The binder covers a patch of 5-hydroxyisourate hydrolase where strands bearing leucines and histidines meet loops bearing threonines, tyrosines and arginines. It is a helical minibinder of 69 residues that lays its first and third helices on this surface. All structures and binding effects here are model predictions, not experimental results.

Target sequence: MSGSGRLTTHVLDTTHGRPGAGIAVTLYRIDGERRERLTQTRTNADGRCDAPLLAGADLTPGVYELVFEAGDYFRASGLEIVEPAFLDVVPIRFGVANADQHYHVPLLVSPYSYSTYRGS

Starting binder sequence: QNFTPRERRQHAEFVAGAAQELARQSSADGLERALRRILARMRVSGKLRRRLRRLIPDLVRTFADDFLQ

Computed backbone of the complex, before any changes:
Amino acid sequence: MSGSGRLTTHVLDTTHGRPGAGIAVTLYRIDGERRERLTQTRTNADGRCDAPLLAGADLTPGVYELVFEAGDYFRASGLEIVEPAFLDVVPIRFGVANADQHYHVPLLVSPYSYSTYRGS
Amino acid sequence: QNFTPRERRQHAEFVAGAAQELARQSSADGLERALRRILARMRVSGKLRRRLRRLIPDLVRTFADDFLQ
Repeated sequence: MSGSGRLTTHVLDTTHGRPGAGIAVTLYRIDGERRERLTQTRTNADGRCDAPLLAGADLTPGVYELVFEAGDYFRASGLEIVEPAFLDVVPIRFGVANADQHYHVPLLVSPYSYSTYRGS
Repeated sequence: QNFTPRERRQHAEFVAGAAQELARQSSADGLERALRRILARMRVSGKLRRRLRRLIPDLVRTFADDFLQ
């Protein structure tokens, strides 16, 4: 049903076993070669965003990309990072086929690996 | 940083398996049991096993609310 879907994320710092709090997250819409920034925010203390990244009519079918500033997060945590960081800016590109659904796109991240999955 | 290259790989393998279970499981209890089974089958050092055991409740707690959303 149009206007009922939303896009959310959640970050877990798998190095420290805690929410990835204060990580910068940018959302883009991808249209061919175009990459349009839709919103930019930071995760809260729980590693979530305080509001959905998109909700209602703003979520439409298409290709999106979440970009996480993981390197800045881990540097702020006090880890010694060899430069350039292996995982510095972490992009996740994904498709939304049905905008009436909840797309939960979380990040499990360490300095040397990351994972995502589609949640609900 | 305190992990050897092998331990980093094994940590990453556990987390990748956890992501698959997070996509598949429908309850916090099911998720916890699946993660404990994954760890039990791994051949890791005692140090890494302890670290991953502590990570399991963090994963379950952090993503348990996802089952309710």

Each step makes substitutions in the current lead, the best binder so far, beginning with the starting design.

## Step 1: Positions 11 and 65

What happens with H11F in helix 1 and D65A in helix 3?

The score is essentially unchanged, and neither is kept. Binder His11 rests against target Thr14 and Tyr112 and hydrogen bonds to both, whereas Phe11 retains only the Thr14 packing. Position 65 grazes target Arg48 before and after, while binder Thr62 loses its backbone hydrogen bond to that arginine. The contacts do not explain why these losses cost so little.

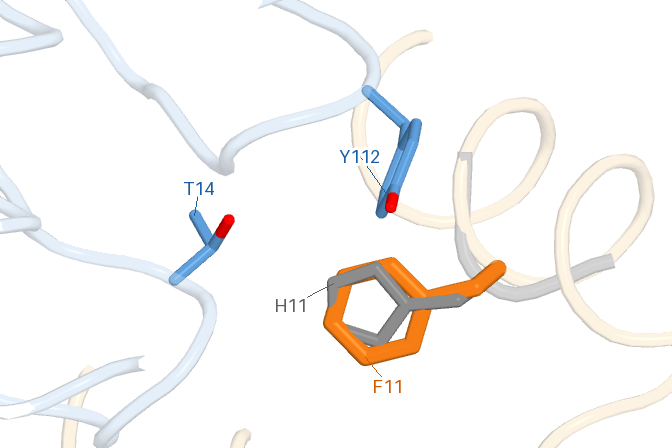
H11F is shown with target Thr14 and Tyr112, the old side chain in gray, the new in orange and target residues in blue. In every panel, a dashed line is a polar contact in that particular model; only those that persist from model to model count as bonds in the text.

## Step 2: Position 8

How does R8W, a bulky aromatic substitution in helix 1, fare?

It comes out level with the current lead, which stays. Binder Arg8 lies against target Tyr112, and Trp8 also reaches Thr15 and Pro111. Binder Leu59 gains a contact, but Thr62 and Phe63 lose some, so the changes may cancel.

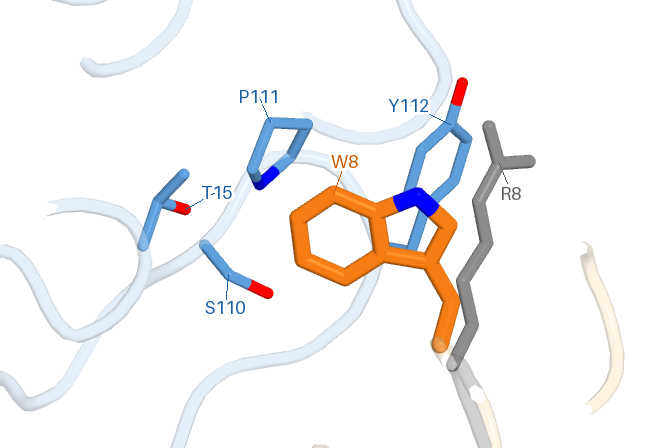
R8W is shown with target Thr15, Ser110, Pro111 and Tyr112.

## Step 3: Positions 8 and 63

What follows from R8M in helix 1 with F63L in helix 3?

The pair is inferior by the score and is dropped. Binder Met8 keeps the contact with target Tyr112. Binder Phe63 spans target His10, Leu12, Pro106 and Leu108, but Leu63 meets Tyr117 instead, and binder Ala23 leaves that tyrosine. The smaller side chain may cover the strands less well.

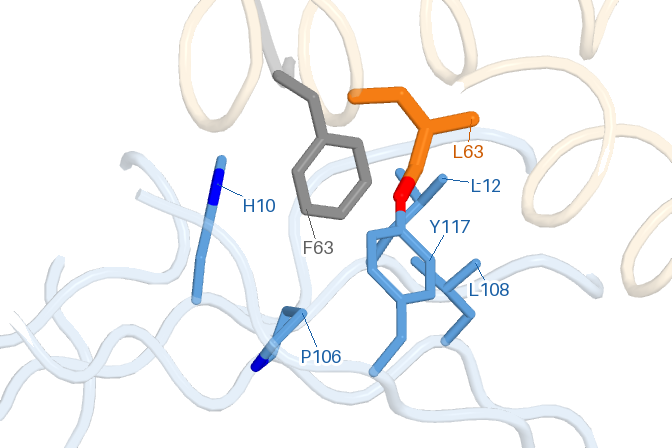
F63L appears among target His10, Leu12, Pro106, Leu108 and Tyr117.

## Step 4: Position 1

What does Q1N do at the binder's amino terminus?

It is computed to be neutral and is not kept. Gln1 only brushes target Leu79, and Asn1 brushes Leu79 and Tyr112, probably too lightly to matter.

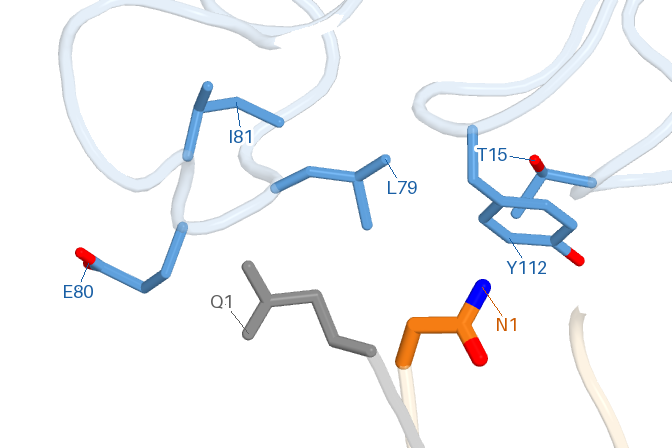
Q1N is drawn with target residues including Leu79 and Tyr112.

## Step 5: Positions 22 and 66

How does the design respond to L22K in helix 1 and D66N in helix 3?

The combination is computed to be unfavorable, so the current lead stands. Binder Leu22 lies on target Tyr117, while binder Asp66 forms a salt bridge with target Arg48 and a hydrogen bond with His104. The variant cannot be placed reliably. Adding charge at a nonpolar contact, removing it from a salt bridge, or both could be responsible.

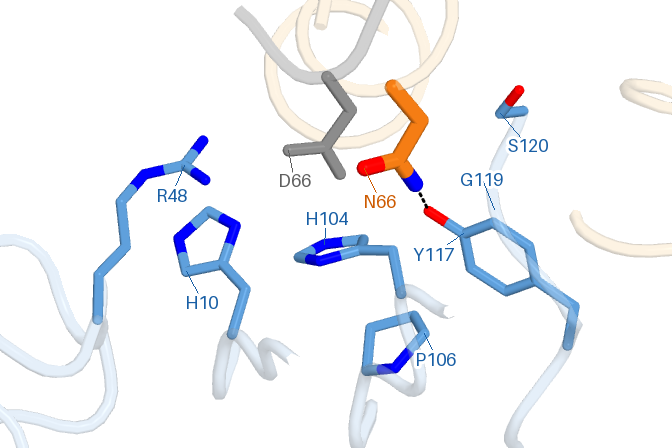
D66N is shown with target residues including His10, Arg48 and His104.

## Step 6: Positions 3 and 23

What comes of F3V in the opening loop and A23L in helix 1?

By the score this variant is inferior, and it is set aside. Binder Phe3 skims target Tyr112 and binder Ala23 sits against target Tyr117, but neither replacement holds a lasting contact. Leucine may be too large for alanine's place, although its effect is not isolated. A new hydrogen bond from binder Asp66 to target His10 apparently does not compensate.

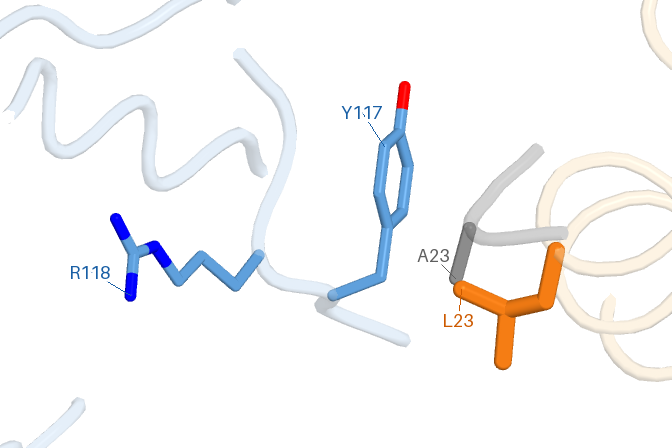
A23L appears with target Tyr117 and Arg118.

## Step 7: Positions 1 and 11

Where do Q1R at the terminus and H11T in helix 1 leave the design?

They are computed to be unfavorable and are discarded. No dependable bound arrangement emerges. Binder Gln1 has little contact to lose, whereas threonine may be too short to span target Thr14 and Tyr112 as histidine does, and it suits a helix less well. The added arginine could also contribute.

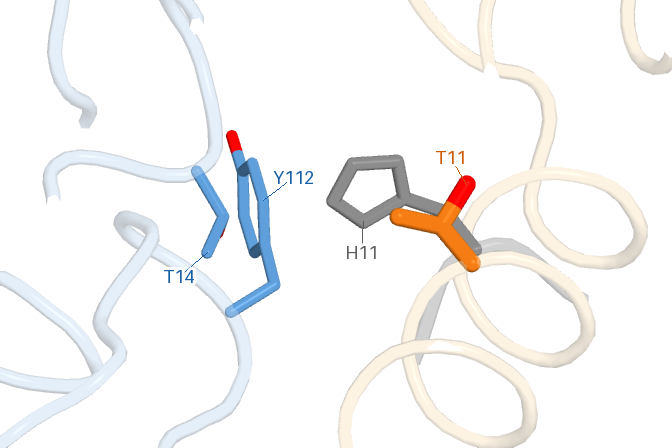
H11T is drawn with target Thr14 and Tyr112.

## Step 8: Position 69

What is the effect of Q69N at the binder's other end?

The score hardly moves, and the current lead remains. Gln69 has no persistent partner, and Asn69 just reaches target Ser120. Binder Phe63 loses contact with target Leu108 at no evident cost.

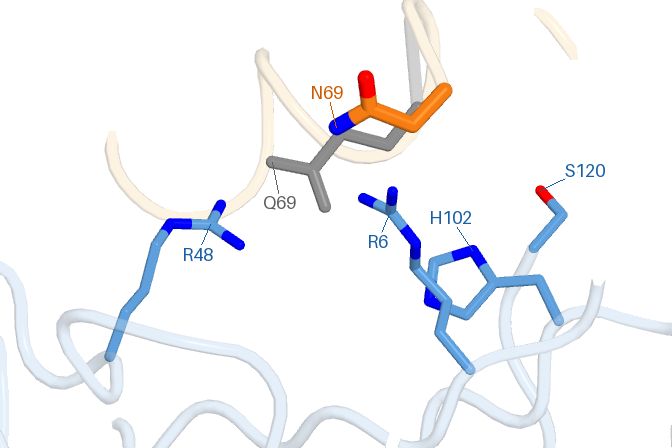
Q69N is shown with target Arg6, Arg48, His102 and Ser120.

## Step 9: Position 8

How does R8M behave alone?

It ties with the current lead and is not adopted. Binder Met8 lies against target Tyr112 as arginine does, suggesting that this contact needs no charge. The setback in step 3 therefore points to F63L. Binder Thr62 loses its backbone hydrogen bond to target Arg48 in both variants, so that loss is an unlikely cause.

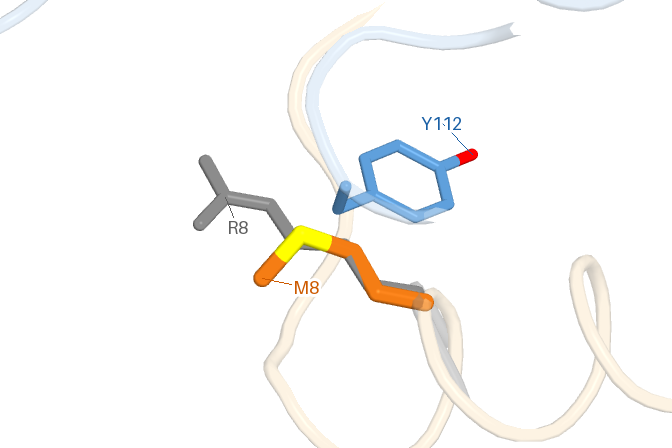
R8M appears beside target Tyr112.

## Step 10: Position 65

What does D65S in helix 3 change?

Its computed effect is negligible, so Asp65 stays. The aspartate only grazes target Arg48, while serine hydrogen bonds to it. Such a bond may offer little over the bonds to water that it replaces.

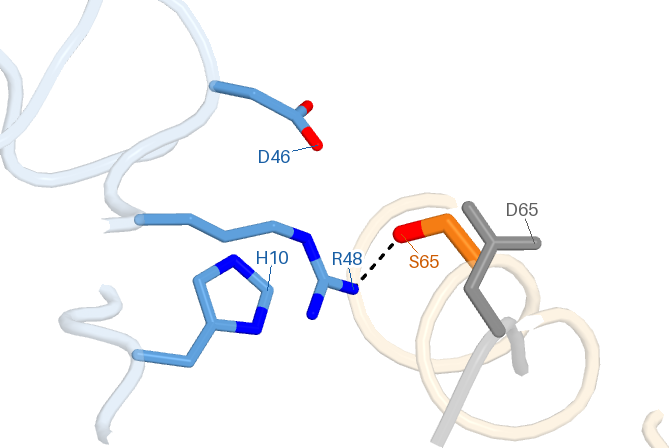
D65S is drawn with target His10, Asp46 and Arg48.

## Step 11: Positions 59 and 65

How do L59R and D65G, both in helix 3, compare with the current lead?

They are far inferior by the score and are rejected. Binder Leu59 makes a nonpolar contact with target Leu12, and the variant has no trustworthy placement. Arginine would bring charge onto this greasy patch, while glycine may loosen the helix near target Arg48. The earlier tolerance of alanine and serine at 65 does not clear glycine.

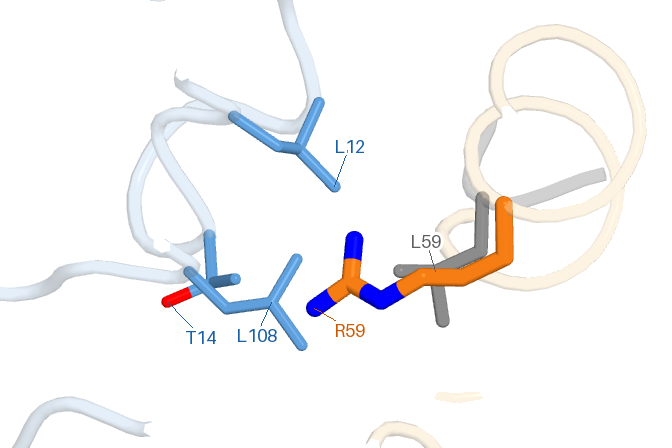
L59R, with the variant laid onto the earlier design's pose, is shown with target Leu12, Thr14 and Leu108.

## Step 12: Positions 22 and 62

What results from L22M in helix 1 with T62A in helix 3?

The pair is computed to be strongly favorable and becomes the current lead. Binder Met22 rests on target Tyr117, like leucine before it. Binder Ala62 gives up threonine's packing on target His10 and Leu12 but keeps the backbone hydrogen bond to Arg48. Nearby, binder Leu59 gains target Leu108, while binder Phe63 leaves target His10, Leu12 and Leu108.

Flexible methionine may fit the tyrosine ring better, and small, helix-favoring alanine may let helix 3 settle. Neither can be credited alone.

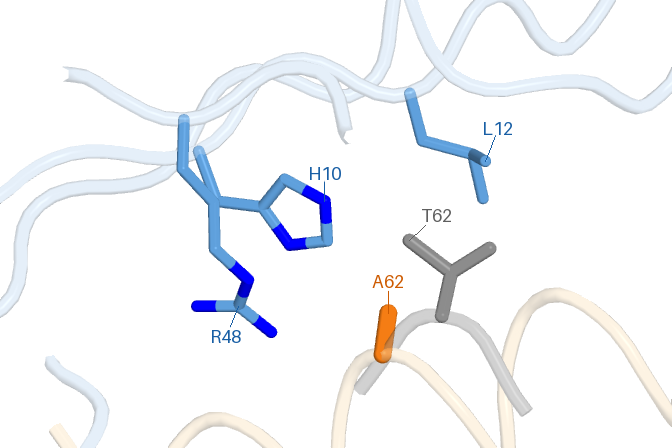
T62A appears with target His10, Leu12 and Arg48.

## Step 13: Positions 11 and 22

What happens in helix 1 when H11Y accompanies the reversal M22L?

The result is markedly inferior by the score, and neither is carried forward. Its position on the target is uncertain, leaving the contacts with target Thr14, Tyr112 and Tyr117 unknown. Since phenylalanine is tolerated at 11 in step 1, tyrosine's extra hydroxyl may fit poorly. Restoring Leu22 may also undo some of the previous gain.

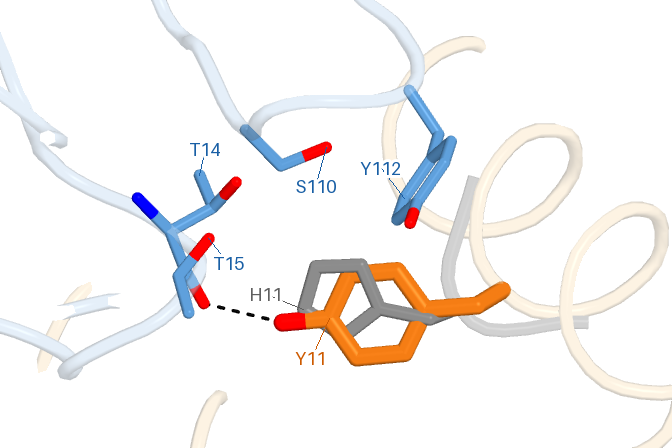
H11Y is drawn with target Thr14, Thr15, Ser110 and Tyr112.

## Step 14: Positions 15 and 55

How do V15I in helix 1 and L55Q in helix 3 fare?

Together they are computed to be highly unfavorable and are dropped. Binder Ile15 keeps valine's contacts with target Thr14 and Leu108. Binder Gln55 touches Thr14, as leucine does, and adds a hydrogen bond to its backbone. However, binder Leu59 loses target Leu12 and Leu108, and binder Ala62 gains Leu12 but loses its bond to Arg48. Extra bulk at 15 or polarity at 55 may unseat helix 3.

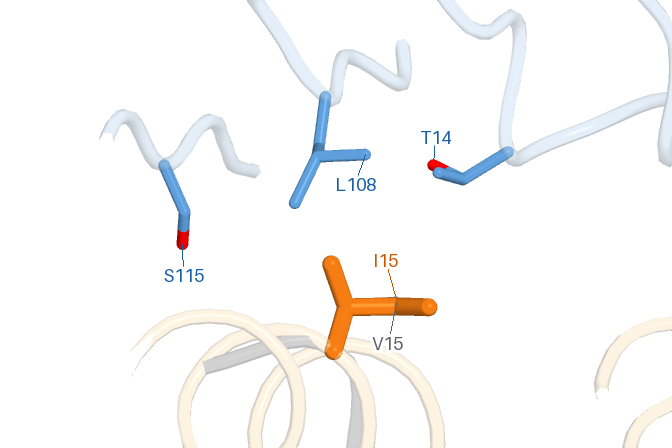
V15I is shown with target Thr14, Leu108 and Ser115.

## Step 15: Positions 45 and 51

What do S45T in a loop and R51H in helix 3 bring?

This variant is superior by the score and takes over as the current lead. Neither original residue holds a steady target contact, nor does Thr45. Binder His51, though, hydrogen bonds to the backbone of target Thr14 and lies against Thr15. Its compact polar ring is a plausible source of the gain, but the two substitutions are not tested separately.

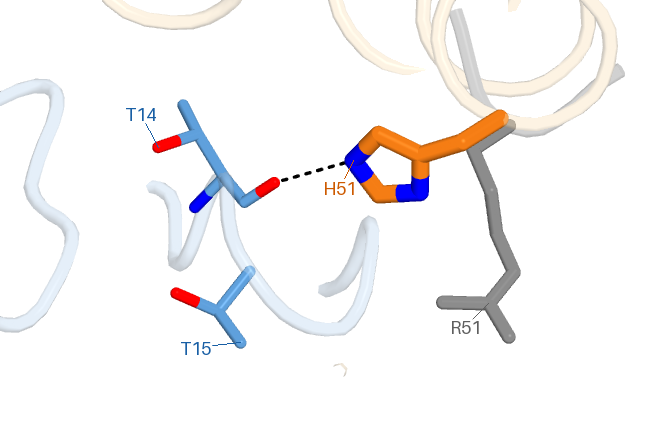
R51H appears beside target Thr14 and Thr15.

## Step 16: Position 22

What is the outcome of M22R in helix 1?

It is computed to be very unfavorable, so Met22 stays. Arginine keeps the contact with target Tyr117 and adds a hydrogen bond to the Arg118 backbone. Elsewhere, the salt bridge to target Arg48 passes from binder Asp66 to Asp65, and binder Ala23 and Leu59 lose packing as Phe63 gains it. Accommodating a positive charge here seems to disturb the wider interface, which would also fit the lysine variant in step 5.

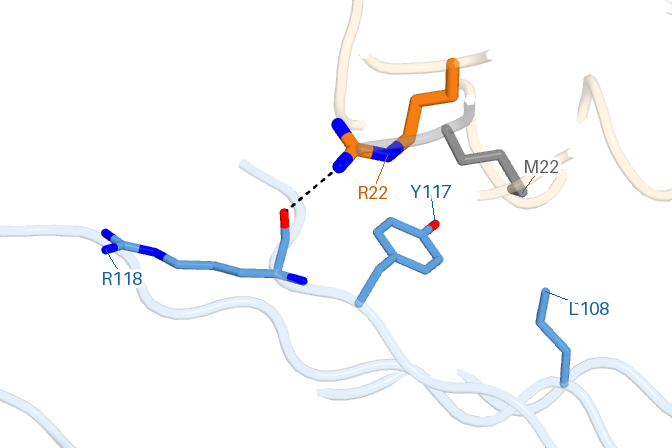
M22R is drawn with target Leu108, Tyr117 and Arg118.

## Step 17: Position 58

How does D58F in helix 3 compare?

By the score it is far superior, and it becomes the current lead. Binder Asp58 touches only target Gly17, whereas Phe58 spreads over Leu12, Gly17, Arg18 and Pro19. The ring probably shields nonpolar surface that a short, charged side chain cannot. Binder Ala62 gains contact with target Leu12, while binder Leu59 loses Leu12 and Leu108.

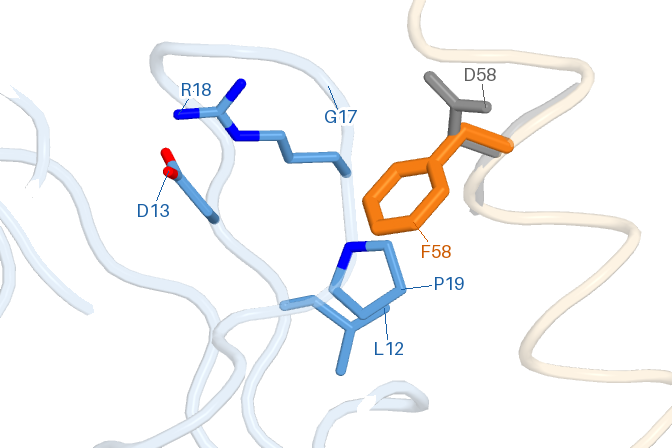
D58F is shown with target Leu12, Asp13, Gly17, Arg18 and Pro19.

## The resulting design

The best design overall carries L22M, S45T, R51H, D58F and T62A. It is far superior to the start by the score, and its interface is predicted with confidence.

Final binder sequence: QNFTPRERRQHAEFVAGAAQEMARQSSADGLERALRRILARMRVTGKLRRHLRRLIPFLVRAFADDFLQ

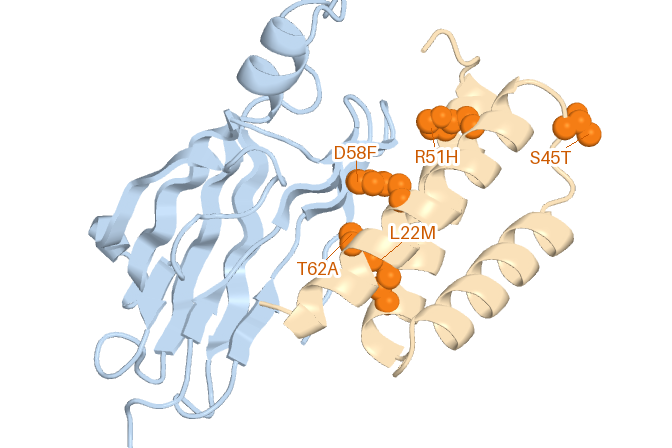
The whole final complex has the target in pale blue and the binder in pale orange, with side chains that differ from the start as orange spheres.

## What this target wants

On binder helix 3, the predictions most clearly favor phenylalanine at 58, covering target Leu12 and the loop from Gly17 to Pro19. They also favor small Ala62 over the strands and His51 at the Thr14 backbone, though each arrives with a second substitution. Nonpolar Leu55 stays against target Thr14, and acidic Asp66 pairs with target Arg48 and His104.

On helix 1, the favored design sets uncharged Ala19, Met22 and Ala23 against target Tyr117, Val15 against Thr14 and Leu108, and the His11 ring against Thr14 and Tyr112. Binder position 8 accepts several large side chains, and conservative substitutions at the termini matter little.

The predictions argue against arginine at binder position 22 and, in the starting design, leucine at 63. On the weaker evidence of paired substitutions, they also discourage threonine or tyrosine at 11, added bulk at 15 or 23, polarity at 55, charge at 59, glycine at 65 and loss of the acid at 66. An extra hydrogen bond alone is no assurance of better predicted binding, especially when the packing around it shifts.